Student: The target is holo-[acyl-carrier-protein] synthase: MIAGIGIDVAEIDRIKRAVEKTPSFINKVLTKGEQAQLATLKNQRYYEYIAGRFSLKEAYSKALGTGIGRHVSFLDVEIIDNELGQPVVVSHPFDGPAHASVSHTGQLVFTEVILEKGE

The starting nanobody, numbered sequentially along its chain, is: DVQLVESGGGLVQPGGSLRLSCAASGFIFGIFAMGWFRQAPGKEREFIGAIAISVGETFYAVSVKGRFTISRDNSKNTLYLQMNSLRPEDTAVYYCAAFRPIPGSSGATEYWGQGTLVTVSS

Folding the sequences together gives this model.
Amino acid sequence: MIAGIGIDVAEIDRIKRAVEKTPSFINKVLTKGEQAQLATLKNQRYYEYIAGRFSLKEAYSKALGTGIGRHVSFLDVEIIDNELGQPVVVSHPFDGPAHASVSHTGQLVFTEVILEKGE
Amino acid sequence: DVQLVESGGGLVQPGGSLRLSCAASGFIFGIFAMGWFRQAPGKEREFIGAIAISVGETFYAVSVKGRFTISRDNSKNTLYLQMNSLRPEDTAVYYCAAFRPIPGSSGATEYWGQGTLVTVSS
């Protein structure tokens, strides 16, 4: 049974500008595990990854019905690419399965999070 | 094999309004989002806004938020862009786009219309 669905869209260039303008942006948005994956990426894929994780965490908060900040922070959710390059939610506050999807174009990232009840 | 056809462009005065349409046809199964982009002469294509098909949520670029509204008529497979309080800097060719997931990939297949010209001038 689906407990919640969240969808988000982010402009990659806007994320790039935020990273460039604010030195602490990466530390505020990405967990250490996510930053380890980021360290292997360059150029467009570097910013696609950051935009994807930012957007997935926004989608997660929408699926939970709270928005980022009050009940869920960016660092409370960790999403790691597996060996097949698929995003896996490895740590999150909701008691139940979470599923993540990322699609991107040259300019945009589209994200979706689905939360399921444990029954 | 998705076809997108924009219409409704034209000449409009500053402060005016215009409504663009994008008719979608062909194999639309699996389209998860549709959106509007624009390209002014000598500039890169700029994101305007999008709608997530499954939930109907809309998203807007900061430059148009509060002035532009996206809506969709599911019965006609038509996407609309209502543009209000138009400014000379809104002059561009406006494109409709649709996005389908590529199985086994984080990329999306992009479908684009031919565009419709909007000119905002006194």
């Amino acid at each position: 049974m689906i407990a919640g669905i969240g969808i988000d869209v982010a402009e990659i260039d806007r994320i790039k500008r935020a990273v460039e303008k604010t030195p602490s942006f990466i530390n505020k948005v990405l967990t250490k595990g996510e930053q380890a994956q980021l360290a292997t990426l360059k150029n467009q894929r570097y910013y696609e990854y950051i935009a994807g994780r930012f957007s997935l965490k926004e989608a997660y908060s929408k699926a939970l019905g709270t928005g980022i900040g009050r009940h869920v922070s960016f660092l409370d959710v960790e999403i790691i690419d597996n060996e097949l390059g698929q995003p896996v939610v490895v740590s999150h506050p909701f008691d139940g399965p979470a599923h993540a999807s990322v699609s991107h174009t040259g300019q945009l990232v589209f994200t979706e999070v689905i939360l399921e009840k444990g029954e | 094999d998705v076809q997108l056809v924009e219409s409704g462009g034209g000449l409009v005065q500053p402060g005016g309004s215009l409504r663009l349409s994008c008719a979608a046809s062909g194999f639309i199964f699996g389209i998860f989002a549709m959106g509007w982009f624009r390209q002014a002469p000598g500039k890169e294509r700029e994101f305007i806004g999008a709608i997530a098909i499954s939930v109907g949520e809309t998203f807007y670029a900061v430059s148009v938020k509060g002035r532009f509204t996206i809506s969709r008529d599911n019965s006609k497979n038509t996407l609309y862009l209502q543009m209000n309080s138009l400014r000379p800097e809104d002059t561009a060719v406006y494109y409709c786009a649709a996005f389908r997931p590529i199985p086994g990939s984080s990329g999306a297949t992009e479908y684009w219309g031919q565009g419709t010209l909007v000119t905002v001038s006194s």

Tutor: All the structures and binding effects here come from computation, not measurement.

Student: The binder's Ser106, in CDR3, hydrogen-bonds to target His104 through both backbone and side chain. Does Ser106Gln tend to improve or spoil binding?

Tutor: It tends to improve predicted binding, so this variant becomes the parent, the design we build on. Glutamine keeps the backbone bond, lies against His104 and hydrogen-bonds to the target's Gly85 backbone. A larger side chain probably fills this spot better.

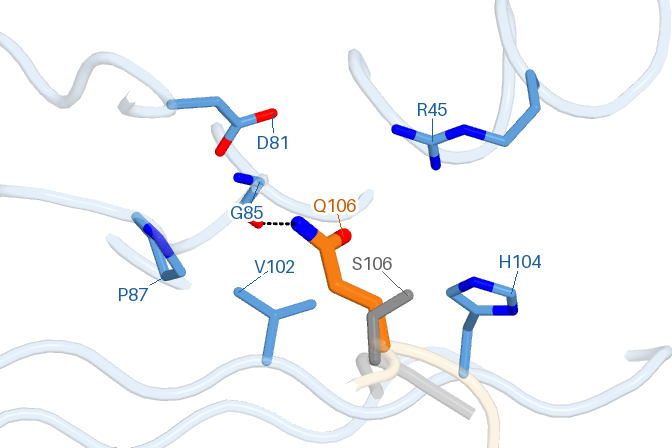
Ser106Gln near target Gly85 and His104, with the old side chain gray, the new one orange and target residues blue. Each close-up shows one of several predicted models, with close polar atoms joined by dashes; only those that persist from model to model count as bonds in the text.

Student: Pro101, also in CDR3, has no lasting target contact. Is the Pro101Lys variant a stronger binder than the parent?

Tutor: Yes, it is predicted to be stronger, and the mutation is kept. Lysine hydrogen-bonds to target Ser103 and the Val102 backbone. Its reach and hydrogen-bond donors, which proline lacks, likely suit this polar stretch of strand.

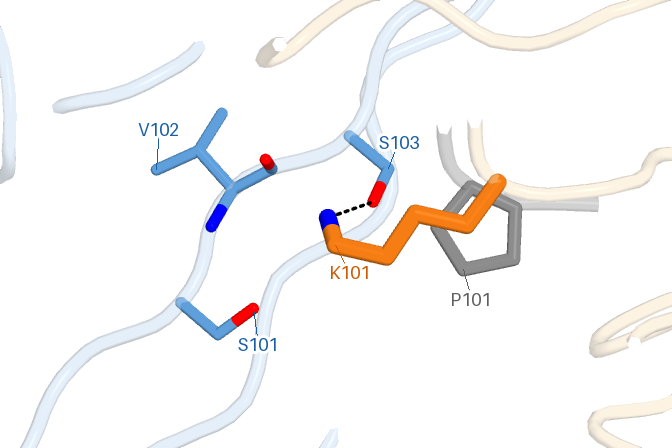
Pro101Lys beside target Ser101, Val102 and Ser103.

Student: Phe32 in CDR1 rests on target Ser103 and Phe110. Could Phe32Ile cost the binder some grip?

Tutor: No, the modelled grip stays about as before, and the parent stands. Isoleucine loses Ser103, and binder Arg45 loses its backbone bond to target Gln107. The hydrophobic contact with Phe110 survives, which may be enough.

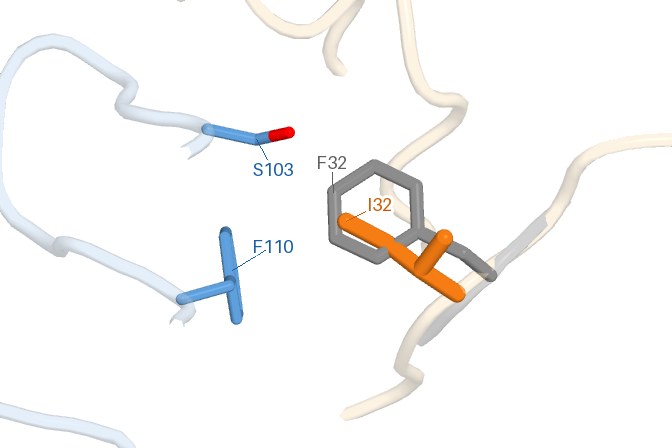
Phe32Ile with target Ser103 and Phe110.

Student: Gly107 in CDR3 only grazes target His104. What would you expect from Gly107Arg?

Tutor: Expect stronger binding, probably, making this the new parent. Arginine leans on His104 and forms a salt bridge with Glu48 on a target helix, while binder Lys101 gains a hydrogen bond to target Ser101. Charge pairing and added packing plausibly explain the gain.

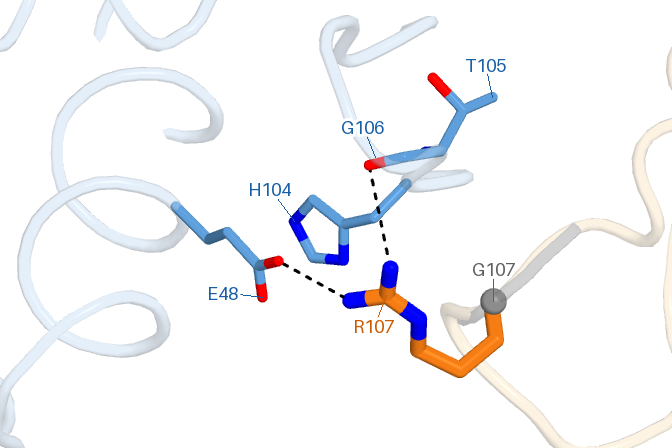
Gly107Arg with target Glu48 and His104.

Student: Val55 in CDR2 sits against target Ile7. What is the expected outcome of Val55Leu?

Tutor: Essentially unchanged binding is expected, so valine stays. Leucine meets the same Ile7, and its extra carbon seems to add nothing useful.

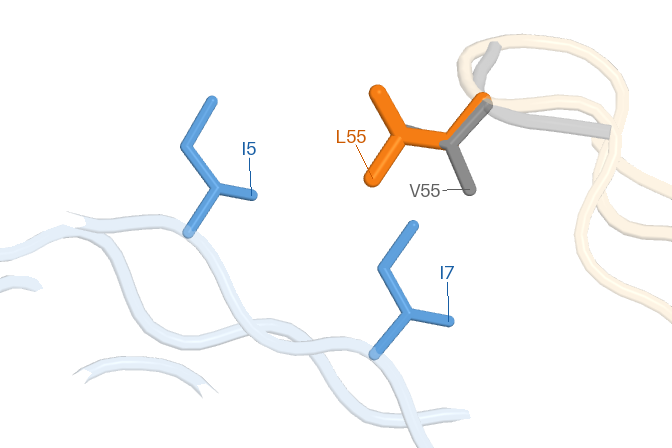
Val55Leu near target Ile5 and Ile7.

Student: Back to binder Phe32, against target Ser103 and Phe110. Does Phe32Tyr tend to help or hurt?

Tutor: It tends to hurt predicted binding and is dropped. Tyrosine keeps both contacts and hydrogen-bonds to Ser103, but binder Lys101 loses its own bond to that serine, and binder Arg107 comes off target His104. The new hydroxyl may compete for a partner that is already engaged.

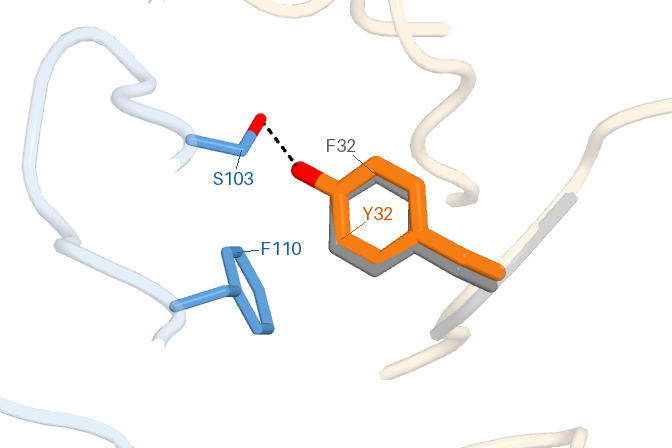
Phe32Tyr with target Ser103 and Phe110.

Student: Phe99 in CDR3 contacts target Thr105 and Phe110. Does the Phe99Leu variant bind more strongly than the parent?

Tutor: No, it is computed to be weaker, so phenylalanine remains. Leucine reaches both residues, but perhaps covers them less fully than a flat ring does. Among other shifts, binder Glu110 loses a hydrogen bond to the target's Gly106 backbone.

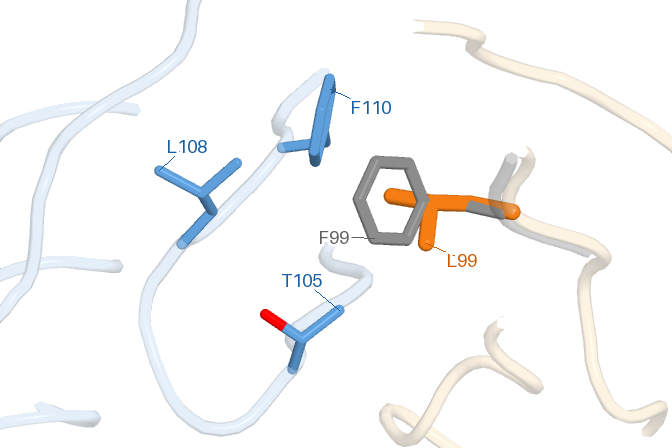
Phe99Leu among target Thr105, Leu108 and Phe110.

Student: In the current parent, Gln106 touches target Val102 and His104 and hydrogen-bonds to Asp81, Gly85 and His104. Could Gln106Leu loosen the grip?

Tutor: No, the predicted grip is much the same, and glutamine stays. Leucine gives up Asp81, Gly85 and Val102, yet keeps the packing and backbone bonds with His104. That suggests glutamine's advantage over serine lies more in covering His104 than in its polar tip.

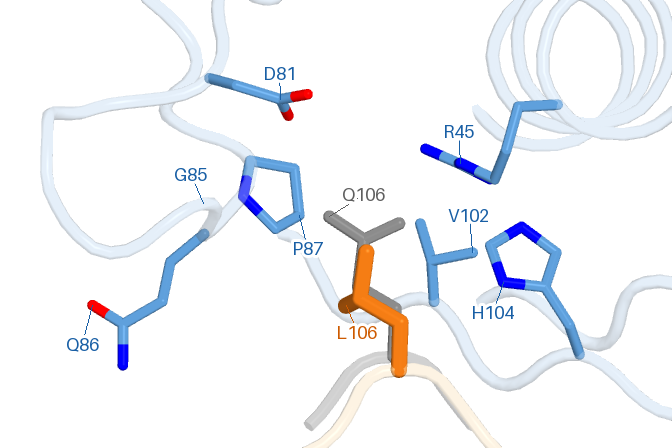
Gln106Leu near target Asp81, Gly85, Val102 and His104.

Student: The binder's Glu110, in CDR3, lies against target Thr105 and bonds to the Gly106 backbone. What should I expect from Glu110Leu?

Tutor: Expect weaker binding, likely, so it is set aside. Leucine still meets Thr105, but its side chain cannot hydrogen-bond. The binder's framework Phe37 also loses target Gln107 and Leu108, so glutamate may help seat the binder against this loop.

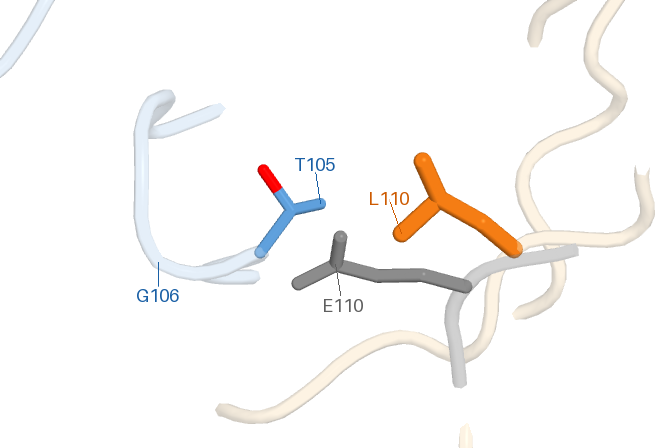
Glu110Leu beside target Thr105 and Gly106.

Student: Phe59 in CDR2 spans target Ile7, Asp8 and Val9. What is the likely result of Phe59Met?

Tutor: Diminished binding is predicted, and the parent stands. Methionine touches the same three residues, but the binder shifts, gaining contacts with target Ile5, Val9 and Glu112 while its Phe37 and Arg45 let go of target Gln107. The rigid ring may set how the binder sits.

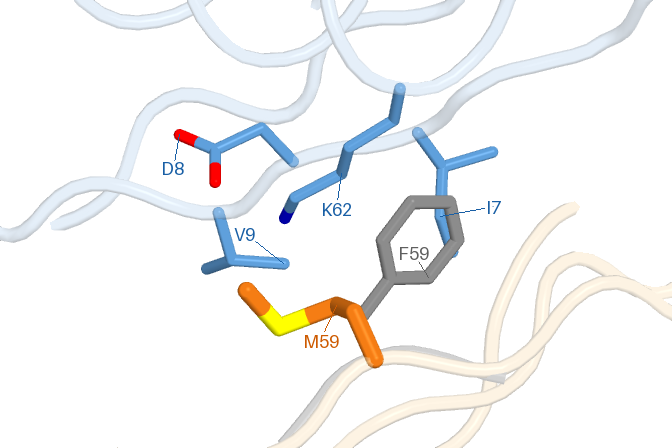
Phe59Met near target Ile7, Asp8 and Val9, with the parent overlaid on the new pose.

Student: Glu57 in CDR2 forms a salt bridge with target Lys62. Could you tell me whether Glu57Arg tends to improve or spoil binding?

Tutor: It tends to spoil it in the model, so glutamate is retained. Arginine loses the bridge and merely brushes target Ile7, and binder Arg107 no longer rests on target His104. Putting a positive charge near the lysine is the likely problem.

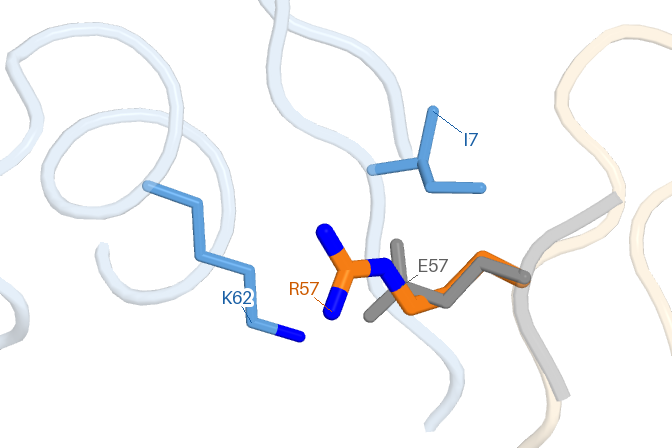
Glu57Arg with target Ile7 and Lys62.

Student: Ser54 in CDR2 hardly reaches target Ile7. Is the Ser54Phe variant stronger than the parent?

Tutor: No, it is predicted to be about equivalent, and serine stays. The ring finds no consistent partner on the target, so its hydrophobic surface apparently goes unused.

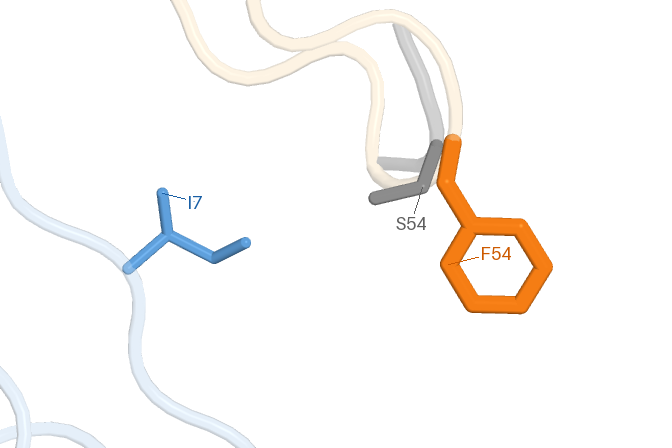
Ser54Phe near target Ile7.

Student: Could Ser54Arg, at that same lightly touching position, cost some grip?

Tutor: No, the computed grip holds about level, leaving the parent unchanged. Arginine does form a salt bridge with target Glu112, and the contacts don't explain why that brings no gain.

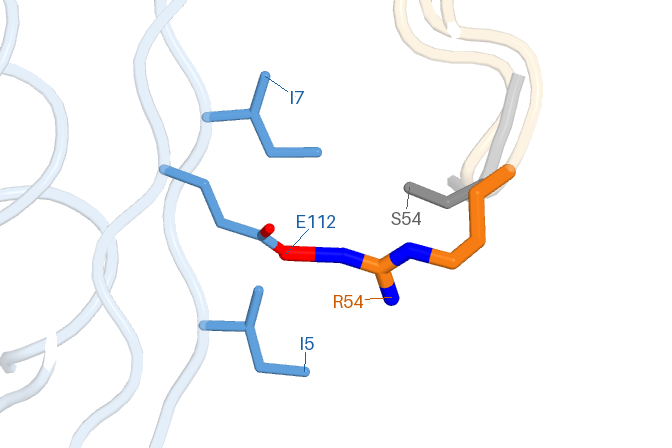
Ser54Arg with target Ile5, Ile7 and Glu112.

Student: Ala52 in CDR2 nestles against target Ile7. What would you expect if Ala52Gly were applied?

Tutor: Expect far weaker binding, so alanine stays. The variant has no reliably predicted placement on the target, so its contacts can't be read. Losing the methyl group may both leave a gap and make the loop floppier.

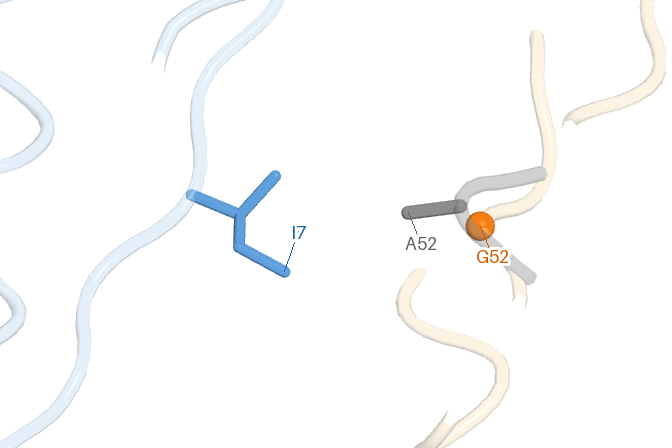
Ala52Gly near target Ile7.

Student: Returning to binder Phe59, over target Ile7, Asp8 and Val9, what is the expected outcome of Phe59Pro?

Tutor: Greatly diminished binding is expected, and the mutation is discarded. Proline keeps Ile7 and Val9 but loses Asp8. Besides removing the aromatic ring, it lacks a backbone NH and may distort the binder's strand.

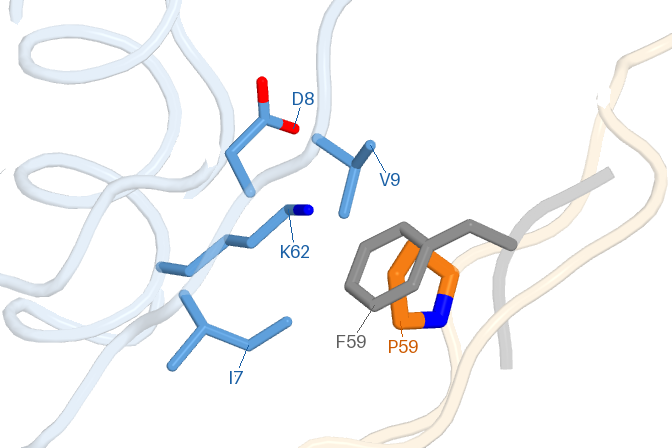
Phe59Pro near target Ile7, Asp8 and Val9.

Student: And Phe59Leu, replacing the ring over those same residues: is that variant stronger than the parent?

Tutor: No, it is predicted to be weaker, so Phe59 remains. Leucine keeps all three contacts, but as with methionine, the binder gains contacts around target Ile5 and Val9 and loses those to Gln107. Hydrophobicity alone seems unable to replace the ring's shape.

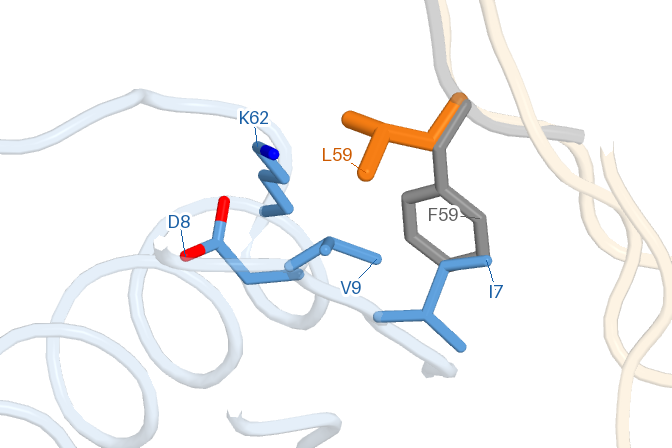
Phe59Leu near target Ile7, Asp8 and Val9, with the parent overlaid on the new pose.

Student: Ala50 in CDR2 just skims target Phe110. Could Ala50Phe cost the binder some grip?

Tutor: Yes, the modelled grip loosens sharply, and alanine is kept. The new ring contacts target Val9 and Phe110, which doesn't itself explain the loss. It may be too bulky for the space between the proteins.

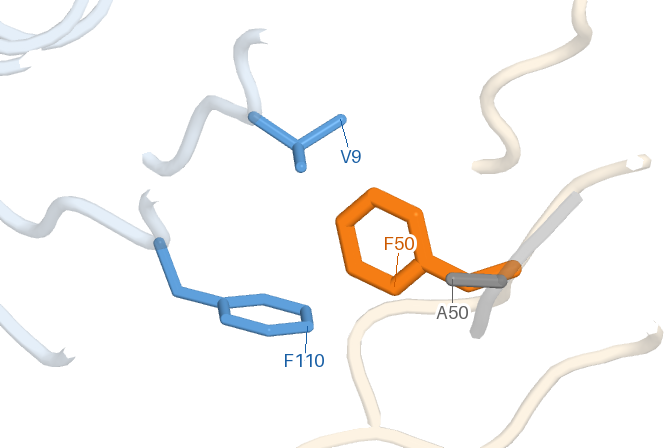
Ala50Phe with target Val9 and Phe110.

Student: Which design comes out best overall?

Tutor: The one carrying Ser106Gln, Pro101Lys and Gly107Arg, which has a confidently modelled interface and is predicted to bind far better than the start: DVQLVESGGGLVQPGGSLRLSCAASGFIFGIFAMGWFRQAPGKEREFIGAIAISVGETFYAVSVKGRFTISRDNSKNTLYLQMNSLRPEDTAVYYCAAFRKIPGSQRATEYWGQGTLVTVSS

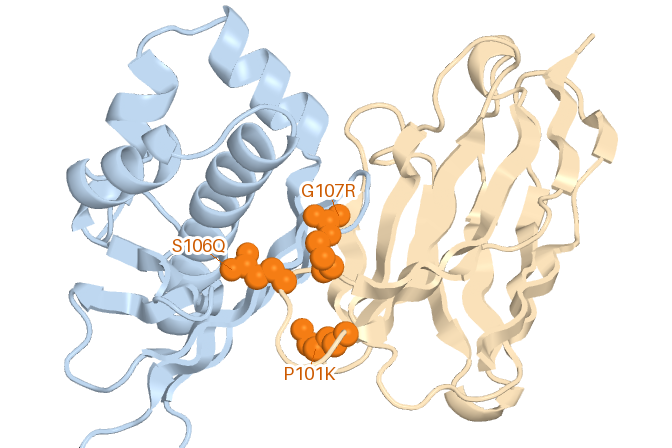
The final complex, with the target pale blue, the binder pale orange and the mutated side chains as orange spheres.

Student: So what does this target want from a binder?

Tutor: The predictions favor close hydrophobic cover of its strands. That means aromatic rings at binder positions 59, over target Ile7 to Val9, and 99, over target Thr105 and Phe110. Binder position 32 accepts phenylalanine or isoleucine, 55 accepts valine or leucine, and 50 and 52 favor alanine.

Around that patch, they favor matched polar partners: binder Glu57 with target Lys62, binder Arg107 with target Glu48, binder Lys101 with target Ser101 and Ser103, and binder Glu110 with the target's Gly106 backbone. At binder position 106, they favor a side chain large enough to cover target His104, while 54 gains nothing from a ring or a positive charge.

In the binder, they argue most against bulk at 50, glycine at 52 and proline at 59. They also disfavor aliphatic replacements at 59, 99 or 110, tyrosine at 32 and a reversed charge at 57.